# Fitting a nanobody to a bacterial SH3b domain

Our target is an SH3b domain-containing protein from Alphaproteobacteria. The site we are looking at is a patch of strands and loops where hydrophobic side chains lie among small residues.

Here is the target: MSIKCLALLLSLFASASTAQQLDVEFKVFEDGQAAGCAGSIVAGLDPKGDGFLAVRSGPGTDFTRIDELHNGDLVRTCARSGPWIGITYGKPRRRGWVHGRWLVDGAG

And here is our starting binder, a nanobody: EVQLVESGGGLVQAGGSLRLSCVASGIINSEYNFAWYRQPPGNERDWVATIFGDVTASADSVKGRFTVSRDNAKNTLYLQMNSLEPEDTATYYCWDDTRKIWGQGTLVTVSS

A model of the two together, with the target as the first chain:
């Protein structure tokens, strides 16, 4: 009797692992509805040494570094706070803030 | 299943040009994102250039010399390489970032 209900509940936990929590949030509209975020590419980093772009929990160097990106990585730009850009990236989709110096613009 | 086949590599003298092609066995259009990478002998694979929709970017070491483009009617991605230098010697790989597929590579050797 009770075994069937437990099996269904356990399978639901696997789908929540993609959610992120930022110190400074920004809206990302799911597709099919609102305007999407513009595509961009990480570029200009020194490929030797510390050749990565810090992804942060908010728009500034005082915010926690939560991930790293590298030249050639694809992002979508969704928000801006001064020189800092709120982005989505990766699969499953993640969110964060990066310095816009390292993103190419769509005009090329 | 989509496959990528690079061609156009070979031996070229410094200052020369080559055009690499990457033919996909399936459709490529603005919804599919592609890149070129290269692996110099004895080194790790390095990013060269990317095309993402209408946006392109290149590594600083090749900027102004290499241009990535695509021809959707031919299911082909291109890398135009100009002003080649000996340090451009590598196996060049096409990468479909959307489908997560590598090509088999084409060797470029640039002699002094």

Numbering runs sequentially along each chain, without an antibody scheme. The binder's CDR2 gathers around target I41, its CDR1 and CDR3 reach target L74, and its framework residue W47 rests on target A43, N71 and G72.

All the structures and effects here come from a computed model and remain unverified by experiment. Each round mutates the best binder so far, which we call the template.

## Round 1: N33V and D97Q

We begin with N33 in CDR1 and D97 in CDR3, which both lean on target L74. Were the binder to take on N33V and D97Q, the predicted result would be a large loss of binding. The variant has no reliable placement on the target, and we cannot separate the two mutations.

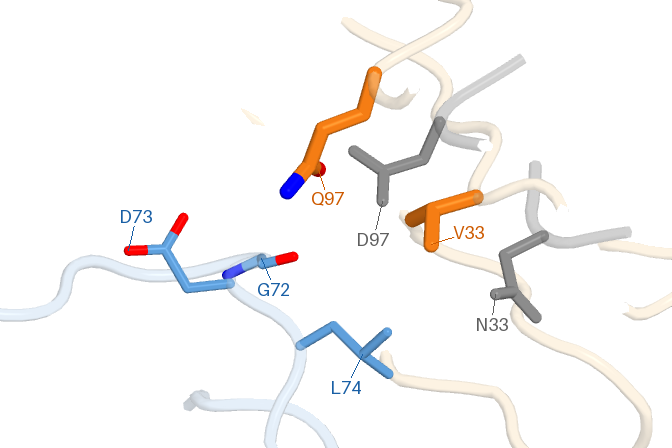
N33V and D97Q near target G72, D73 and L74, with old side chains in gray, new ones in orange and target residues in blue. The close-ups each come from a single predicted structure, whose polar contacts are dashed; the discussion ignores those that don't recur across predictions.

## Round 2: F52L and A57Y

In CDR2, F52 covers target G39, S40, I41 and L74, while A57 meets target I41 and V104. If F52L and A57Y were made, binding would probably be severely compromised. No clear complex is predicted. Leucine may cover too little surface, or tyrosine may crowd a space that suits alanine.

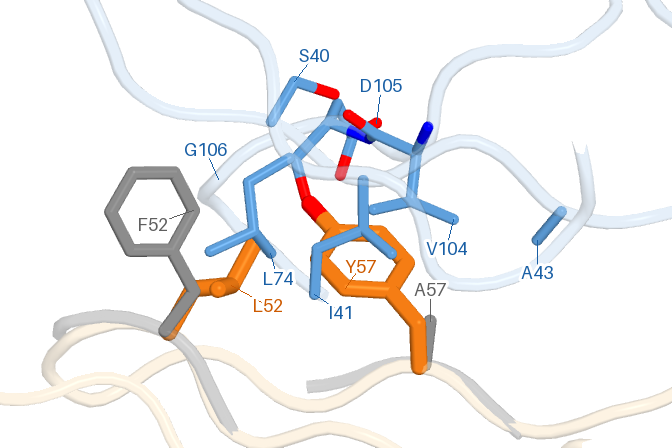
F52L and A57Y, overlaid on the template's pose, with target I41, L74 and V104.

## Round 3: F34L

F34, in CDR1, makes no steady contact with the target. Introduced into the binder, F34L gives a predicted affinity that is far lower. The binder's position becomes uncertain, and direct contacts do not explain why.

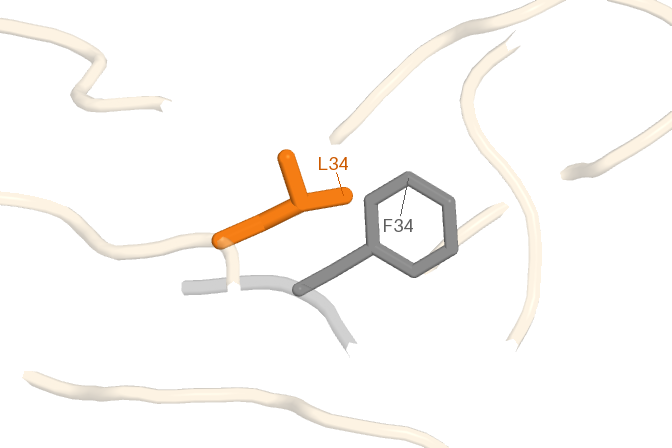
F34L, with no target residue close enough to draw.

## Round 4: V55A and A57Y

These CDR2 residues share target I41, with V55 also touching target G106 and A57 touching target V104. The V55A and A57Y variant is expected to leave the binder much less able to bind. We get no dependable view of its contacts. Trimming one side chain while enlarging the other plausibly spoils the fit around I41.

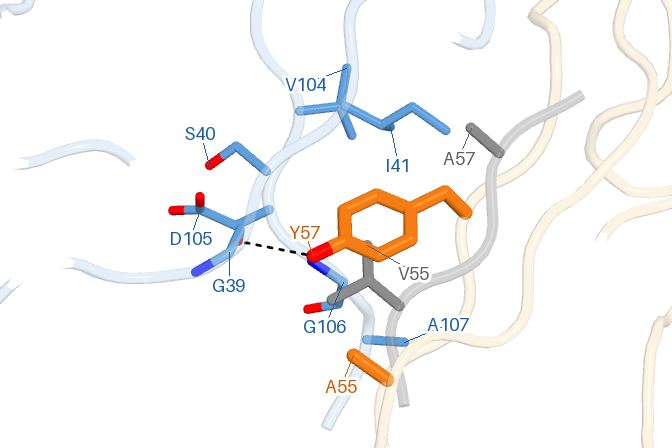
V55A and A57Y beside target I41, V104 and G106.

## Round 5: F52N

Now F52N alone replaces the ring lying across target G39, S40, I41 and L74. Modelled binding by this variant trails that of the template, and the binder finds no convincing position. A small polar amide is probably a poor substitute for a broad ring against isoleucine and leucine.

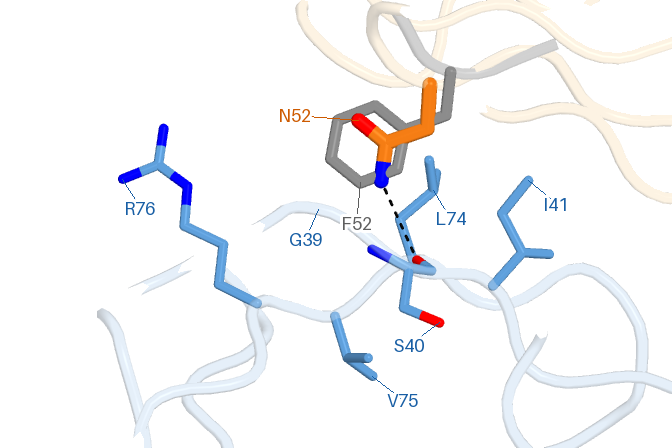
F52N facing target G39, S40, I41 and L74.

## Round 6: N33T and F52V

Binder N33 and F52 both touch target L74, and F52 extends over target G39 to I41. When we assess the N33T and F52V variant, it is predicted to bind less strongly than the template. Its contacts are unresolved. Valine is hydrophobic but may lack the ring's reach, and threonine could also contribute to the loss.

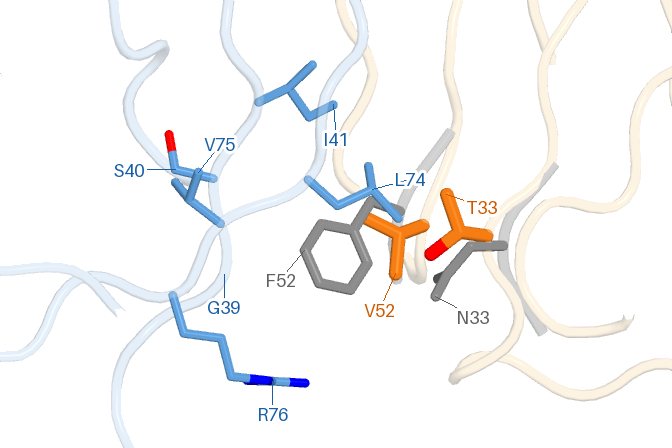
N33T and F52V, placed on the template's pose, near target I41 and L74.

## Round 7: S58Y and K100N

Neither S58 in CDR2 nor K100 in CDR3 holds a lasting contact with the target. Were the binder to take on S58Y and K100N, we would expect a loss of binding. No trustworthy arrangement emerges. The pair adds bulk and removes a positive charge, but the contacts offer no explanation.

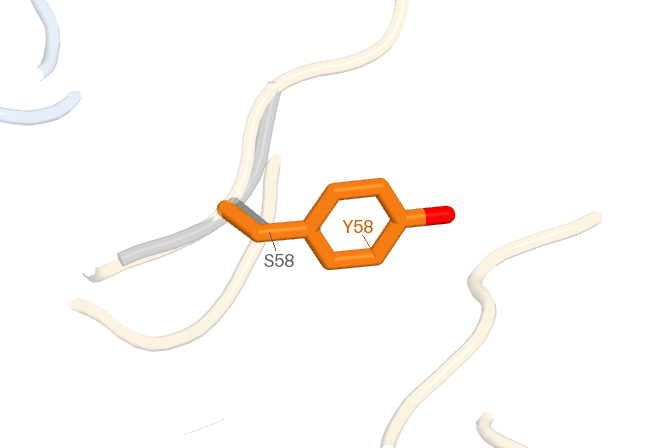
S58Y, with no target residue within drawing range.

## Round 8: F52Q

We return to binder F52 and its footprint on target G39, S40, I41 and L74. If F52Q were made, predicted binding would be badly compromised. Again the model cannot settle on a complex. Glutamine is longer than asparagine and brings no rescue, which suggests that reach cannot replace a flat, nonpolar face.

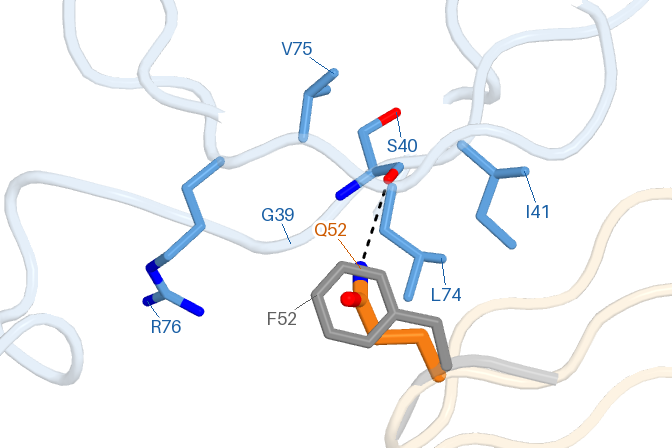
F52Q against target G39, S40, I41 and L74.

## Round 9: F52I and D97E

Binder F52 spans target G39 to I41 and shares target L74 with binder D97. Introduced together, F52I and D97E give a computed affinity that is greatly reduced, with no well-defined binding geometry. Glutamate keeps the charge, so we might suspect the missing ring, though neither mutation is tested alone.

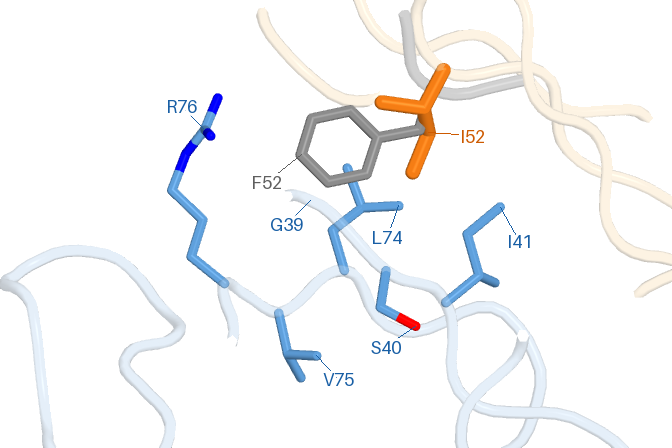
F52I, superimposed on the template's pose, with target G39, S40, I41 and L74.

## Round 10: V55H and T56Q

In CDR2, V55 sits against target I41 and G106, while T56 only grazes target I41 and V104. The V55H and T56Q variant is predicted to leave the binder far less able to bind. Where it would sit is unclear. Two larger, polar side chains may be hard to accommodate beside I41.

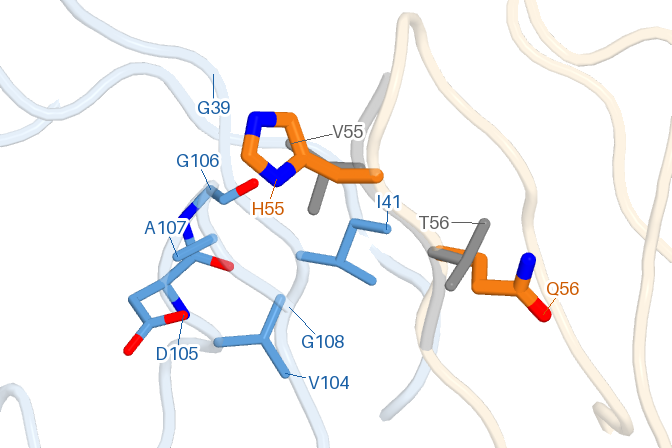
V55H and T56Q, laid onto the template's pose, by target I41, V104 and G106.

## Round 11: N33V and V55L

Binder N33 contacts target L74, and binder V55 contacts target I41 and G106. Predicted binding by the N33V and V55L variant surpasses that of the template, so we carry both forward.

L55 keeps the old contacts and adds target G39 and S40, while V33 only brushes L74. Binder F52 gives up target G39, S40 and I41 and now lies on target L74 and R76. Binder T50 gains a hydrogen bond to the backbone of target G72. Leucine's extra reach probably lets it take over part of the ring's patch, although the gain belongs to the pair.

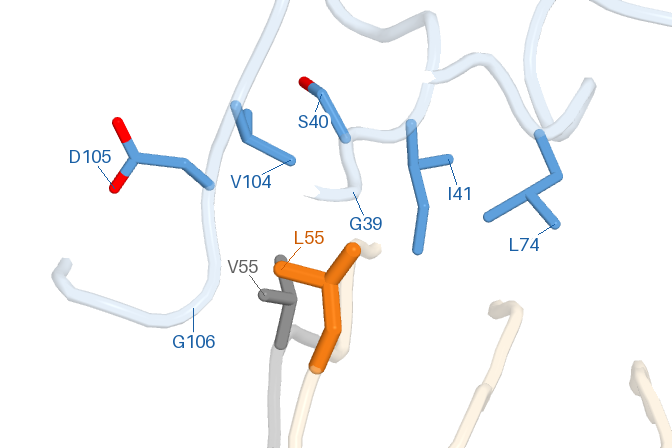
V55L alongside target G39, S40, I41 and G106.

## Round 12: F52Y and L55S

In our new template, F52 rests on target L74 and R76, and L55 on target G39, S40, I41 and G106. Assessed in the model, the F52Y and L55S variant binds much less strongly and lacks a reliable placement. Tyrosine retains the ring, so losing leucine's hydrophobic bulk is a likely cause, but the ring's new hydroxyl may matter too.

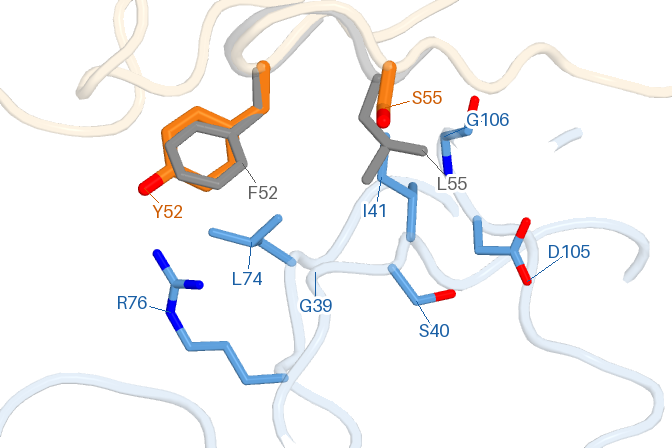
F52Y and L55S, overlaid on the template's pose, with target I41, L74 and R76.

## Round 13: F52I and L55S

We take the same two binder residues, F52 by target L74 and R76, and L55 by target G39 to I41 and G106. Were the binder to adopt F52I and L55S, the expected result would be a large loss of binding. No credible complex appears, perhaps because two neighbouring hydrophobic contacts shrink at once.

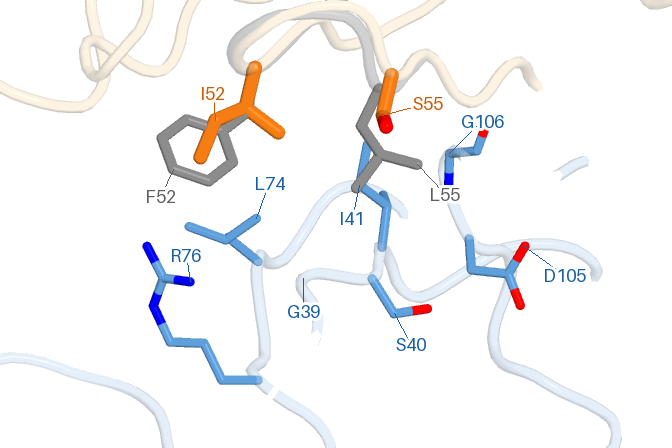
F52I and L55S, set on the template's pose, near target I41, L74 and R76.

## Round 14: T56V and S58N

In CDR2, T56 skims target I41 and V104, and S58 lightly touches target A43. If T56V and S58N were made, modelled binding would be compromised.

V56 keeps only a faint contact with V104, and N58 one with A43. Elsewhere, binder T50 loses its hydrogen bond to target G72, and binder F52 leaves target R76. Mutations at the rim may thus disturb how the centre sits.

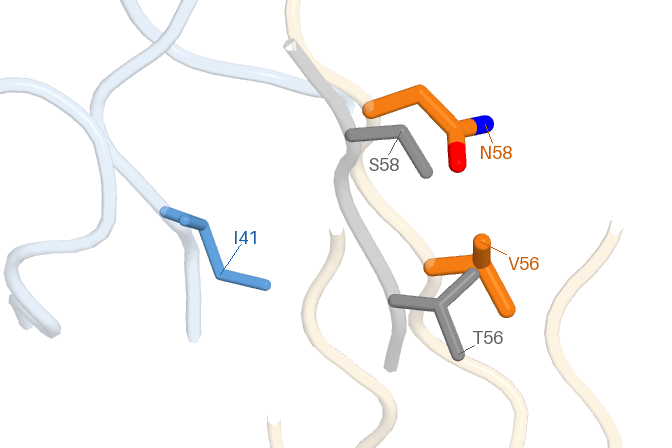
T56V and S58N with target I41.

## Round 15: F34L and G53Q

Neither F34 in CDR1 nor G53 in CDR2 steadily touches the target. Introduced into the binder, F34L and G53Q give a predicted affinity that is improved, and this variant becomes the template.

Neither new residue gains a steady contact, so any effect is presumably indirect, perhaps through loop shape. Recall that F34L alone fares very poorly in the starting binder. The difference could come from G53Q or from the mutations kept in round 11.

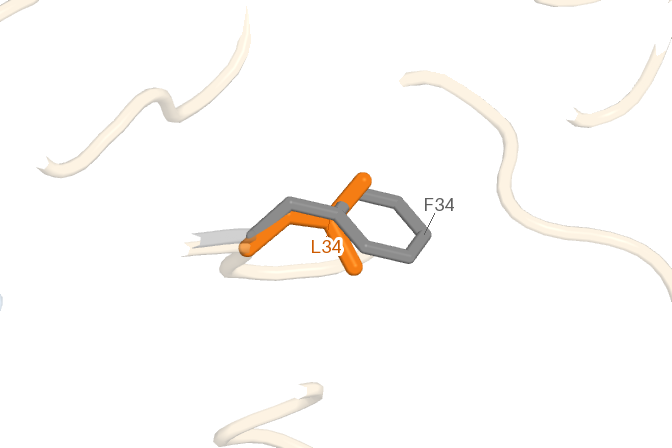
F34L, with no target residue near enough to show.

## Round 16: T56P and A57G

Binder A57 nestles against target I41 and V104, which binder T56 just brushes. The T56P and A57G variant is expected to leave the binder far less able to bind, and its position is unresolved. Proline restricts the backbone, while glycine loosens it and removes a contacting methyl group. Either could unsettle this stretch of CDR2.

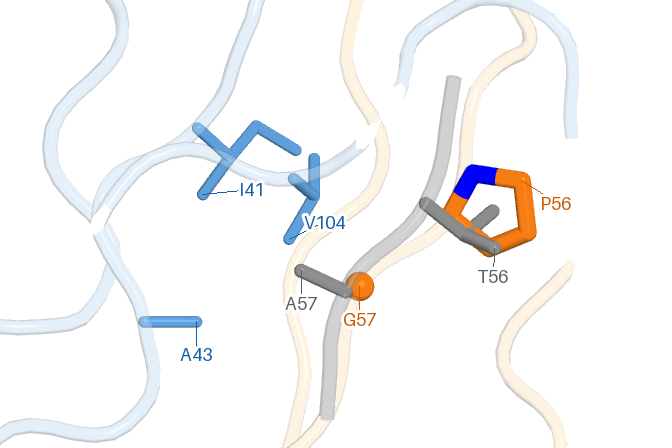
T56P and A57G, placed on the template's pose, beside target I41, A43 and V104.

## Round 17: F52L

Here F52L comes alone, replacing the ring that lies on target L74 and R76. Computed binding by this variant falls far behind that of the template.

L52 contacts target G39 and I41 instead, and the hydrogen bond from binder T50 to target G72 disappears. Hydrophobic character alone seems insufficient here, and the ring's size and shape probably help seat the binder.

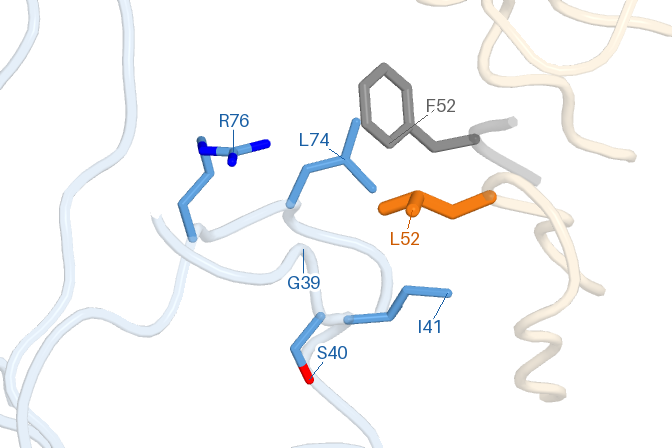
F52L among target G39, I41, L74 and R76.

## Round 18: Y32D

Y32, in CDR1, has no stable contact with the target. When we assess the Y32D variant, it is predicted to bind more strongly than the template, and we keep it.

D32 has no stable contact either, so the reason remains open. An extra negative charge might suit a loop facing the positive target R76, but that is conjecture.

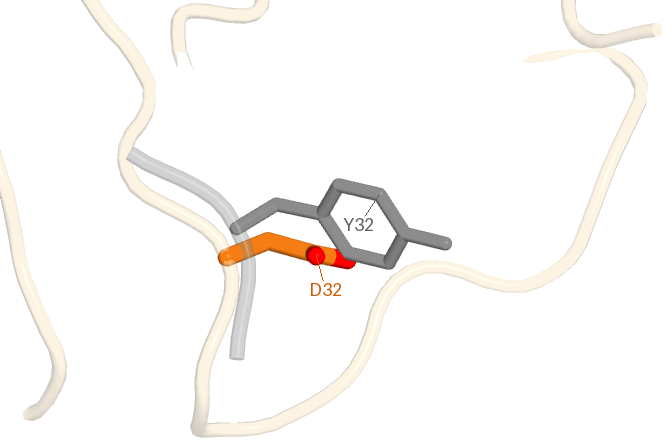
Y32D, with no target residue close enough to appear.

## What this target wants from a binder

The best design carries Y32D, N33V, F34L, G53Q and V55L. It is predicted to bind far better than the starting binder, with moderate confidence in the modelled interface.

Here is its sequence: EVQLVESGGGLVQAGGSLRLSCVASGIINSEDVLAWYRQPPGNERDWVATIFQDLTASADSVKGRFTVSRDNAKNTLYLQMNSLEPEDTATYYCWDDTRKIWGQGTLVTVSS

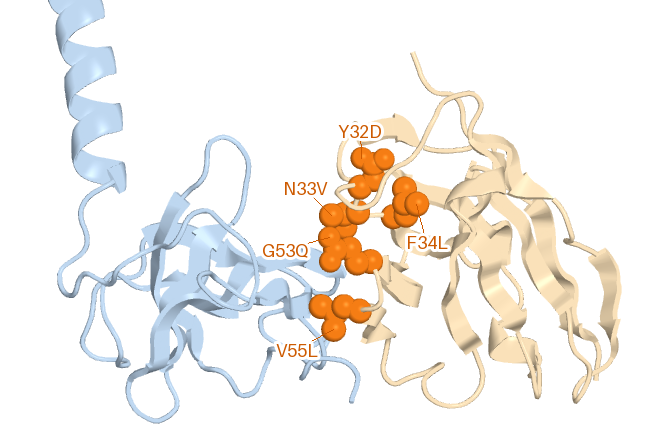
The whole final complex, with the target in pale blue, the binder in pale orange and the mutated side chains as orange spheres.

The predictions favor close hydrophobic cover of target I41 and L74, mostly from CDR2. That means phenylalanine at binder position 52, against target L74 and R76, and leucine at 55, across target G39, S40, I41 and V104. A small alanine at 57 meets target I41, and valine at 33 meets target L74. Binder W47, never varied here, covers target A43, N71 and G72.

Two polar links complete the modelled interface. Binder T50 hydrogen bonds to the backbone of target G72, and binder E31 forms a salt bridge with target R76, though neither is tested by mutation. Away from direct contact, the predictions favor aspartate at 32, and L34 together with Q53.

They argue against replacing F52, since every variant that does so loses ground. They also disfavor small or polar residues at 55, tyrosine or glycine at 57, and the substitutions tried at 56 and 58, although all of that evidence comes from paired mutations.